The target is a CsgH-like domain-containing protein from Burkholderia.

Target sequence: MVGIHDLNAYFDIAASAGGVNIVPHVQAAAPVDVSYSLRITKTGGAGSASLTRSGESRLAGGEDRPLATMRLSVDSGDICKATLVLHVNGEHAEYSVDCNPQRASN

Starting antibody Fv, numbered sequentially along each chain: VH: QVQLVQSGAEVKKPGASVKVSCKASGYLFDDDSIHWVRQAPGQGLEWMGRILFESGYTKYAPRLQDRVTMTRDTSTSTVYMELSSLRSEDTAVYYCARYGGSGLAYWGQGTTVTVSS VL: DVVMTQSPLSLPVTLGQPASISCKSSQSLRLSKDMDGLNWFQQRPGQSPRRLIYEATIRDSGVPDRFSGSGSGTDFTLKISRVEAEDVGVYYCMQNHQKPWTFGQGTRLEIK

Predicted structure:
């Protein structure tokens, strides 16, 4: 029985012209039916914004699946947080990352 | 972005089956699912189940799983819900709704199913 | 199954006055520090449900800013800061934390 601990997730974050591309990836050790919620928040001088994406999918065993690409503009002083929540069989796990590459030290 | 258009009203006798269609006018993404929710006259909302559009994989409410079947036709962007062994208690408005993007934002117009002898 | 309990079930309100609807779940709907699997829907007479709020606090596009959602865990509130005539209808909370997804009983809002 696949549980939440048989899943892994990570973010592929890349600077782009005027902003950032954020691609969450989900990896499954065995076939599994997963639901997800993705929220990206930005806080800065221009105020706060939120982007949300959700979906449901059947992952194959051994699959590494890129979820939808999220794009947003960021300035160097903005705080950007990407949060992905996965649901499997009544269990959930959270994955978070700083998504402002211009704030990252080196 | 997505509009969901359902088939027309149905009148059925107890013991029959009904098959309601839900057609998406617009693009459905791979991770979209179509959910079905019903509402008996003067009552609240009851989740019936959902189908994953790309794979066709289903999950049904335990209370209905012996009688409900959901299918899809990807070439026409259409989902079907079939309810068998109809009873008078199945008289309701049946809604389809899309889950995807920001969640459960887009609903069909509803299909009235009346079960009477 | 997660039981969703709304109160009040009937809510007469004077035009221009605030309204508040409570929704309580039989178990936590927390998904993360900032996300709860809780939604609010409005159903005007004769219409399909329309989503107002998702993730407990995020207003859907096109929903007037007089609507707001708050709460976390097991206790949630929908507020209407100033009720207008077009707000008449039934309001439902729904949890999508786990399947089967479940709704509250509904709150009928009327102008008195």
């Amino acid at each position: 029985m696949v549980g939440i601990h048989d899943l892994n997730a990570y973010f592929d974050i890349a600077a782009s012209a005027g902003g950032v591309n954020i691609v969450p990836h989900v990896q499954a050790a065995a076939p599994v039916d997963v639901s997800y919620s993705l929220r990206i928040t930005k806080t800065g001088g221009a105020g706060s914004a939120s982007l949300t994406r959700s979906g449901e999918s059947r992952l194959a065993g051994g699959e590494d699946r890129p979820l939808a690409t999220m794009r947003l503009s960021v300035d160097s002083g903005d705080i950007c947080k990407a949060t992905l929540v996965l649901h499997v069989n009544g269990e959930h796990a959270e994955y978070s990352v700083d998504c402002n590459p211009q704030r990252a030290s080196n | 972005q997505v509009q969901l258009v359902q088939s027309g009203a149905e009148v059925k006798k107890p013991g029959a089956s009904v098959k309601v269609s839900c057609k998406a006018s617009g693009y459905l993404f791979d991770d979209d699912s179509i959910h079905w929710v019903r509402q008996a006259p003067g009552q609240g909302l009851e989740w019936m189940g959902r189908i994953l559009f790309e794979s066709g994989y289903t999950k049904y409410a335990p209370r209905l799983q012996d009688r409900v079947t959901m299918t899809r036709d990807t070439s026409t962007s259409t989902v079907y819900m079939e309810l068998s062994s109809l009873r008078s208690e199945d008289t309701a408005v049946y809604y389809c709704a899309r889950y995807g993007g920001s969640g459960l934002a887009y609903w069909g117009q509803g299909t009235t199913v009346t079960v009477s002898s | 199954d997660v039981v969703m309990t709304q109160s009040p079930l009937s809510l007469p309100v004077t035009l221009g006055q605030p309204a508040s609807i409570s929704c309580k779940s039989s178990q936590s709907l927390r998904l993360s520090k900032d996300m709860d699997g809780l939604n609010w829907f409005q159903q005007r007479p004769g219409q399909s449900p329309r989503r107002l709020i998702y993730e407990a606090t995020i207003r859907d596009s096109g929903v007037p800013d007089r609507f707001s959602g708050s709460g976390s865990g097991t206790d949630f509130t929908l507020k209407i800061s100033r009720v207008e005539a077009e707000d008449v209808g039934v309001y439902y909370c729904m949890q999508n934390h786990q399947k089967p997804w479940t709704f509250g009983q509904g709150t009928r809002l009327e102008i008195k």

All structures and outcomes here were computed, and none has been tested experimentally.

The first variant was heavy D31→A/L52→V. In CDR-H1, D31 hydrogen-bonded to and lay against target Y36, and paired backbones with target E56. In CDR-H2, L52 covered target E56, S57 and R58. Predicted binding deteriorated, and no reliable pose emerged. Both substitutions trimmed side chains facing the target's strands, so either could have been responsible.

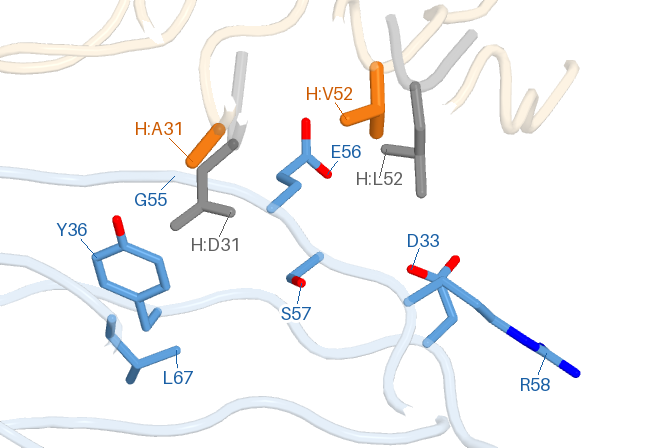
Heavy D31→A/L52→V near target Y36, E56, S57 and R58, with old side chains gray, new ones orange and target residues blue. Here and below, any dashes link polar atoms that lie close in one sampled model; the text counts only contacts that most of the models share.

Heavy H35→F/light E55→R replaced a histidine hydrogen-bonded to target E56 and a glutamate salt-bridged to target R39. This variant was predicted to be a much weaker binder than the baseline, still the starting design, and its placement was uncertain. Phenylalanine cannot supply that hydrogen bond, and arginine would face another positive charge, though the two effects were not separated.

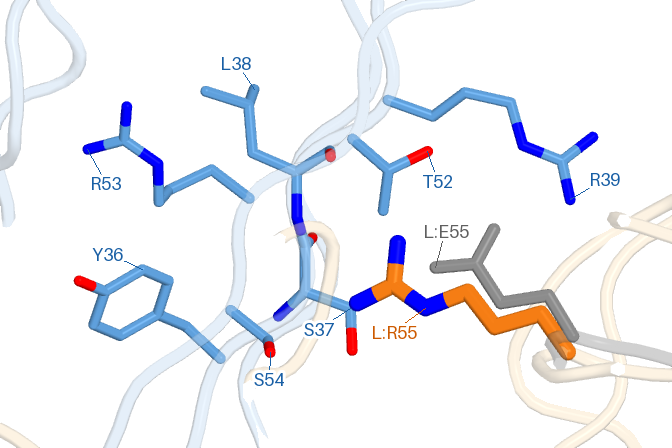
Light E55→R laid onto the earlier pose, near target S37, R39 and T52.

Heavy R50→T changed a CDR-H2 arginine that formed salt bridges with target D33 and E56. The binder bearing it underperformed the baseline in the prediction and could not be placed reliably. A short, neutral threonine presumably left those acids without their positive partner.

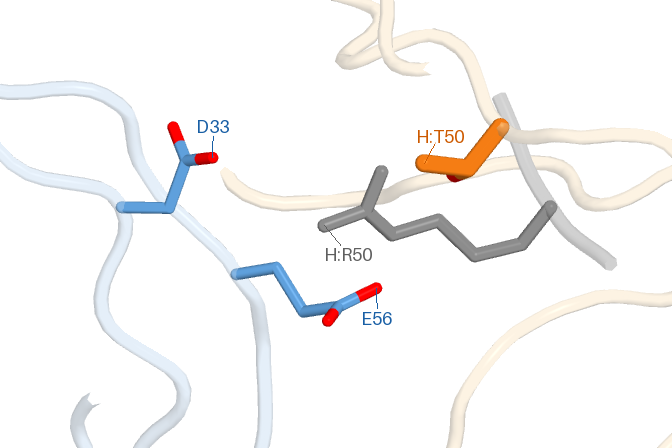
Heavy R50→T beside target D33 and E56.

Light K33→R exchanged a CDR-L1 lysine that only grazed target E94. The computed result was a probable wash, so lysine stayed. Arginine made the same marginal contact, suggesting that the shape of this positive side chain mattered little.

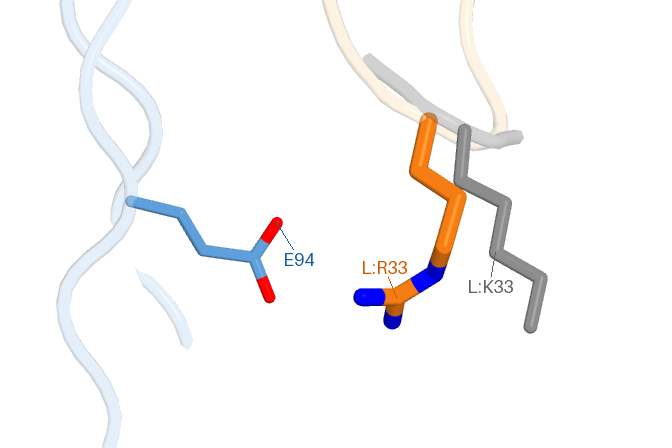
Light K33→R near target E94, with the old binder laid onto the new pose.

Heavy S33→Y replaced a CDR-H1 serine hydrogen-bonded to target E56. The modelled hold on the target loosened sharply, leaving no dependable pose. The ring was probably too large for the space against the target strand.

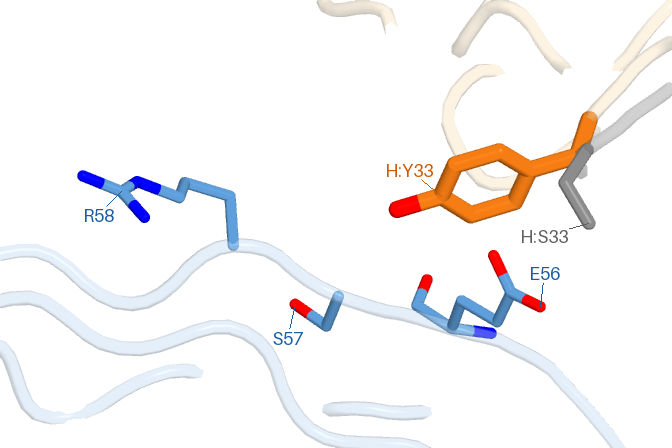
Heavy S33→Y beside target E56, S57 and R58.

Light L31→I/N96→A changed a CDR-L1 leucine resting on target H87 and a CDR-L3 asparagine that just brushed it. The variant won on predicted affinity and became the baseline. Light I31 kept the packing and added a backbone hydrogen bond to target H92, light A96 remained peripheral, and heavy D31 gained contact with target G55. The loops may have seated better, but neither substitution could be credited alone.

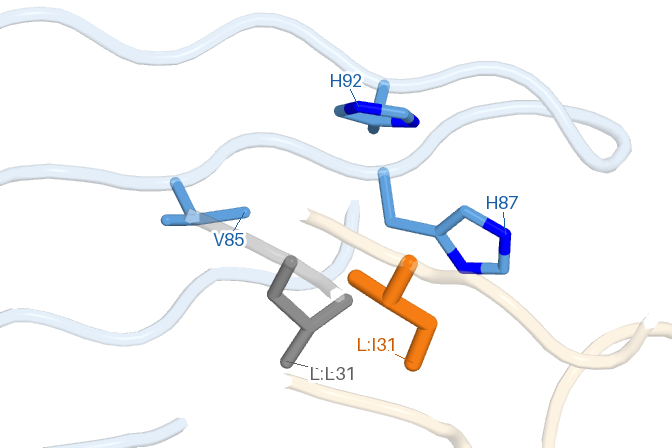
Light L31→I near target V85, H87 and H92.

Heavy L52→F put a ring in place of the leucine lying across target E56, S57 and R58. Binding was predicted to deteriorate. Phenylalanine kept those neighbors and also reached target D33, so the contacts did not explain the loss. Leucine may simply have fitted more comfortably.

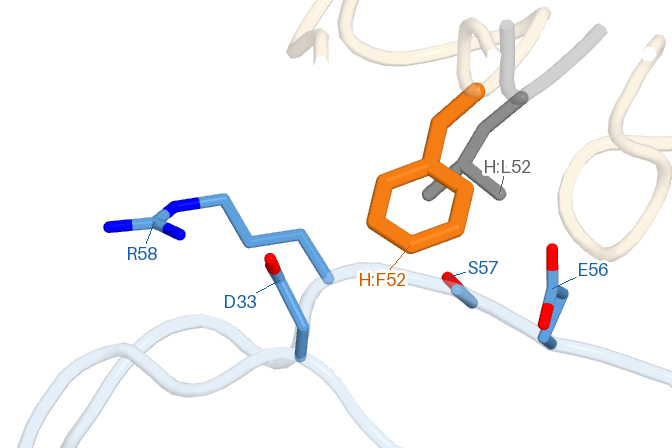
Heavy L52→F beside target D33, E56, S57 and R58.

Heavy D31→I/Y57→E replaced an aspartate that now salt-bridged target R53 while contacting target Y36, G55 and E56, and a tyrosine lying against target R58. The variant was computed to be a far weaker binder than the baseline, with no trustworthy pose. Isoleucine could not keep the salt bridge, while glutamate gave up aromatic packing and may have been repelled by nearby target D33. Either or both could have mattered.

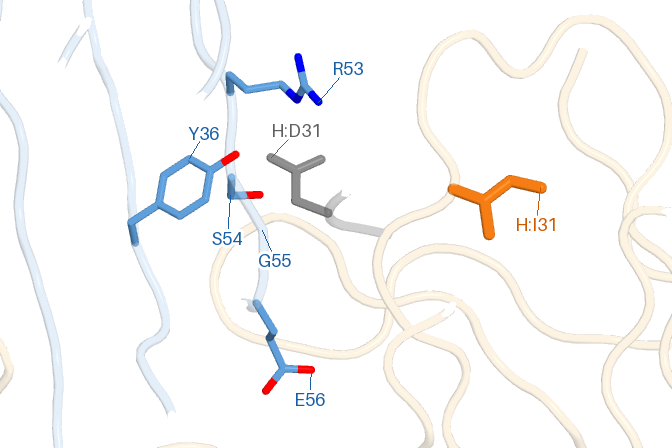
Heavy D31→I laid onto the earlier pose, near target Y36, R53 and E56.

Heavy S102→F changed a CDR-H3 serine with no consistent target contact. In the prediction, the binder bearing it outperformed the baseline and replaced it. The ring settled onto target S35, Y36 and S37, while heavy D31 lost its salt bridge to target R53 and its packing on target G55. Small serines can leave room for a ring to lie against a strand, and burying that surface probably outweighed the losses.

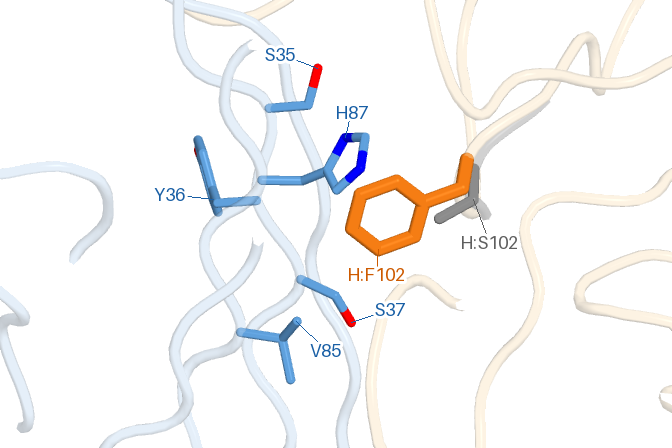
Heavy S102→F near target S35, Y36, S37, V85 and H87.

Heavy F102→R swapped that ring on target S35, Y36 and S37 for a flexible, charged side chain. The computed verdict was probable impairment. Arginine found no stable partner, which, as with serine, pointed to the value of the ring's packing. Elsewhere, target R53 gained a salt bridge with heavy D32 but also came near the like charge of heavy R98.

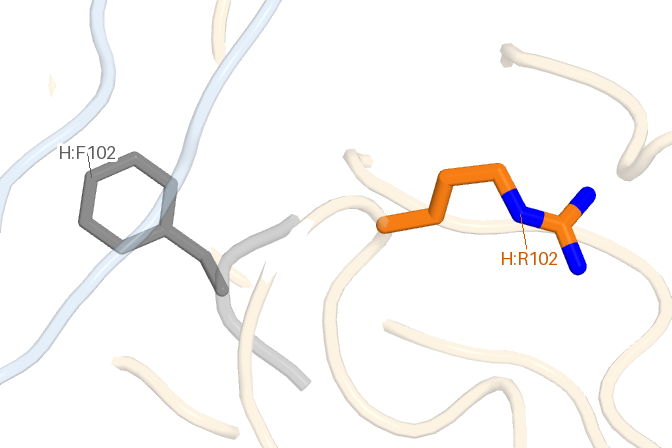
Heavy F102→R, with the old binder laid onto the new pose and no target residue close enough to draw.

Heavy S33→Y was then made on the current baseline, where serine both hydrogen-bonded to and pressed against target E56. The predicted hold loosened greatly, and the pose was unresolved. Heavy F102 apparently could not compensate for crowding here.

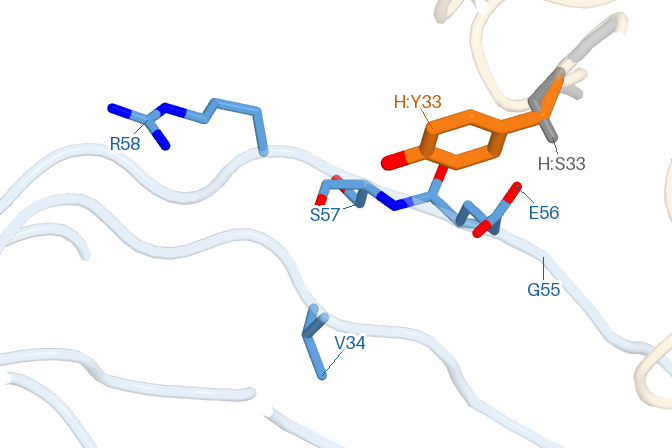
Heavy S33→Y laid onto the earlier pose, near target V34, E56 and R58.

Heavy Y99→T shortened a CDR-H3 tyrosine spanning target S54, G55 and E56. Against the baseline, it lost heavily on predicted affinity. Threonine scarcely reached target E56, although heavy D31 regained its salt bridge to target R53. Glycine leaves a strand's backbone exposed, and a broad ring probably covered it as threonine could not.

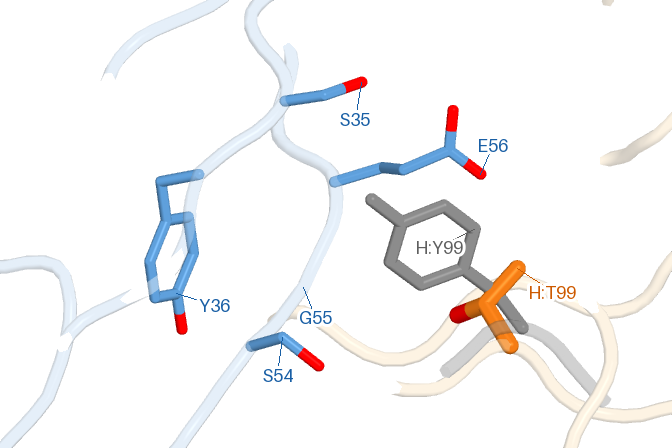
Heavy Y99→T near target Y36, S54, G55 and E56.

Light I31→L restored leucine where isoleucine touched target H87 and made a backbone hydrogen bond to target H92. Predicted binding persisted about unchanged, and isoleucine stayed. Leucine kept the packing, light R30 took over the bond, light S32 hydrogen-bonded to target E94, and heavy F102 reached target V85. The tie hinted that light N96→A had contributed to the earlier gain, though the background had since changed.

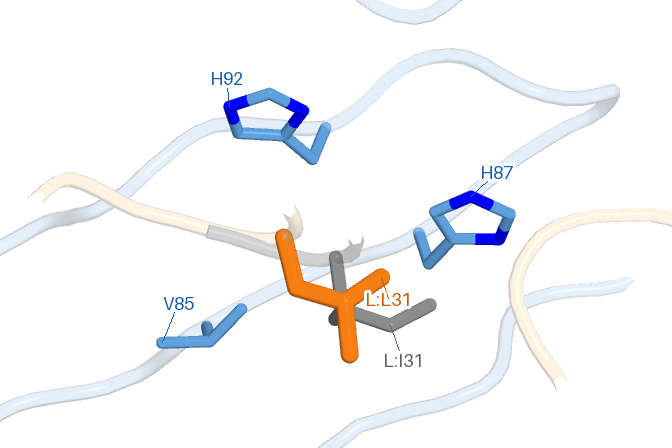
Light I31→L near target V85, H87 and H92.

Light K99→Y replaced a CDR-L3 lysine salt-bridged to target E56. The variant was predicted to be a stronger binder and became the baseline. Tyrosine hydrogen-bonded to the same glutamate. Heavy Y99 gained a hydrogen bond to the target Y36 backbone, and heavy D31 and F102 added packing on target G55 and V85, respectively. Light I31 lost its target H87 contact and H92 hydrogen bond. Tyrosine may have satisfied the acid at a lower desolvation cost than lysine.

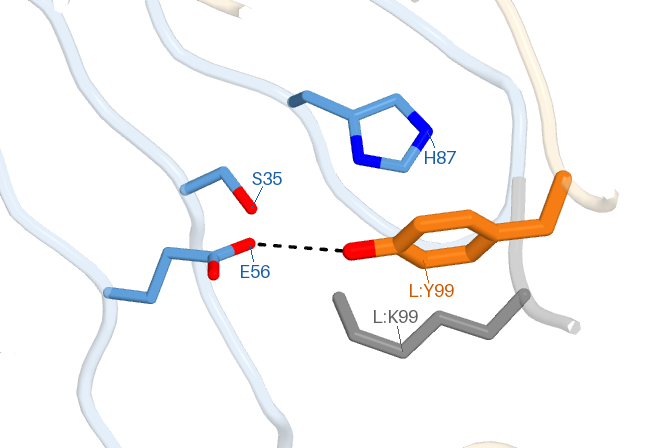
Light K99→Y near target S35, E56 and H87.

Heavy S33→A removed the hydroxyl from the serine that touched and hydrogen-bonded to target E56. The binder bearing it was modelled to perform like the baseline, which kept serine. Alanine preserved the packing without the bond. Together with the tyrosine variants, this suggested that small size mattered more than the hydroxyl.

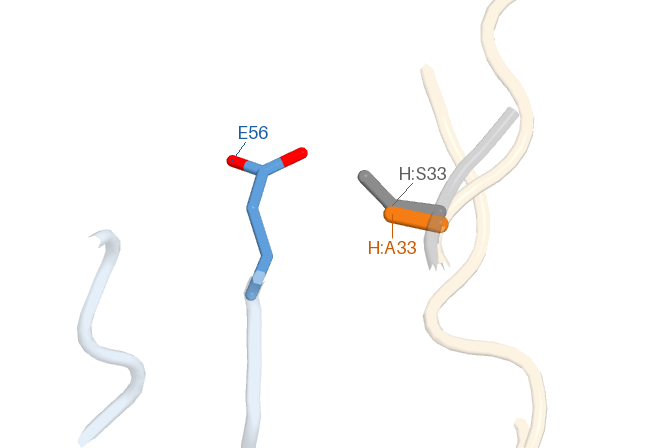
Heavy S33→A beside target E56.

Light I31→L/S32→G changed an isoleucine now resting on target H92 and a serine that touched and hydrogen-bonded to target E94. The computed result was a probable improvement, and both substitutions were kept. Leucine contacted target V85 and H92. Glycine hardly touched target E94, but light K33 gained a backbone hydrogen bond to it, and light M35 and I58 closed onto target R39. Glycine's flexibility may have let CDR-L1 reseat, since leucine alone had tied earlier, but glycine was never tested separately.

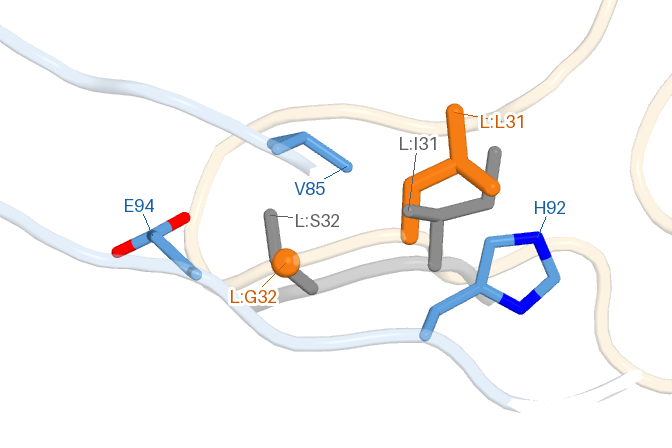
Light I31→L/S32→G near target V85, H92 and E94.

That variant was the best overall, with a confidently modelled interface and far better predicted binding than the start. It carried heavy S102→F and light S32→G/N96→A/K99→Y, with light position 31 back at leucine.

Final sequence: VH: QVQLVQSGAEVKKPGASVKVSCKASGYLFDDDSIHWVRQAPGQGLEWMGRILFESGYTKYAPRLQDRVTMTRDTSTSTVYMELSSLRSEDTAVYYCARYGGFGLAYWGQGTTVTVSS VL: DVVMTQSPLSLPVTLGQPASISCKSSQSLRLGKDMDGLNWFQQRPGQSPRRLIYEATIRDSGVPDRFSGSGSGTDFTLKISRVEAEDVGVYYCMQAHQYPWTFGQGTRLEIK

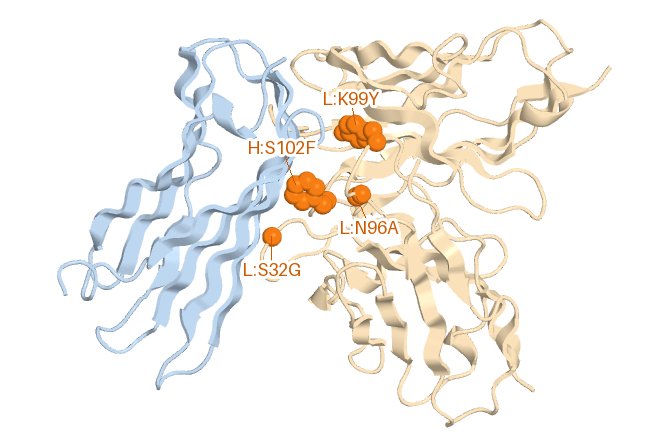
The final complex, with the target pale blue, the binder pale orange and side chains that differ from the start as orange spheres.

Overall, the predictions favored aromatic rings against the target's strands: heavy Y99 over target S54 to E56, and heavy F102 over target S35 to S37. They favored hydrogen-bond donors for target E56 at heavy H35 and light Y99, a positive heavy R50 facing target D33, leucine at heavy 52, and a small serine or alanine at heavy 33. Light 31 accepted leucine or isoleucine. Support for acidic heavy D31 and light E55, heavy H35 and Y57, and small light G32 and A96 came only from paired substitutions. The predicted changes to avoid were bulky rings at heavy 33 or 52, loss of the rings at heavy 99 or 102, and removal of the arginine at heavy 50.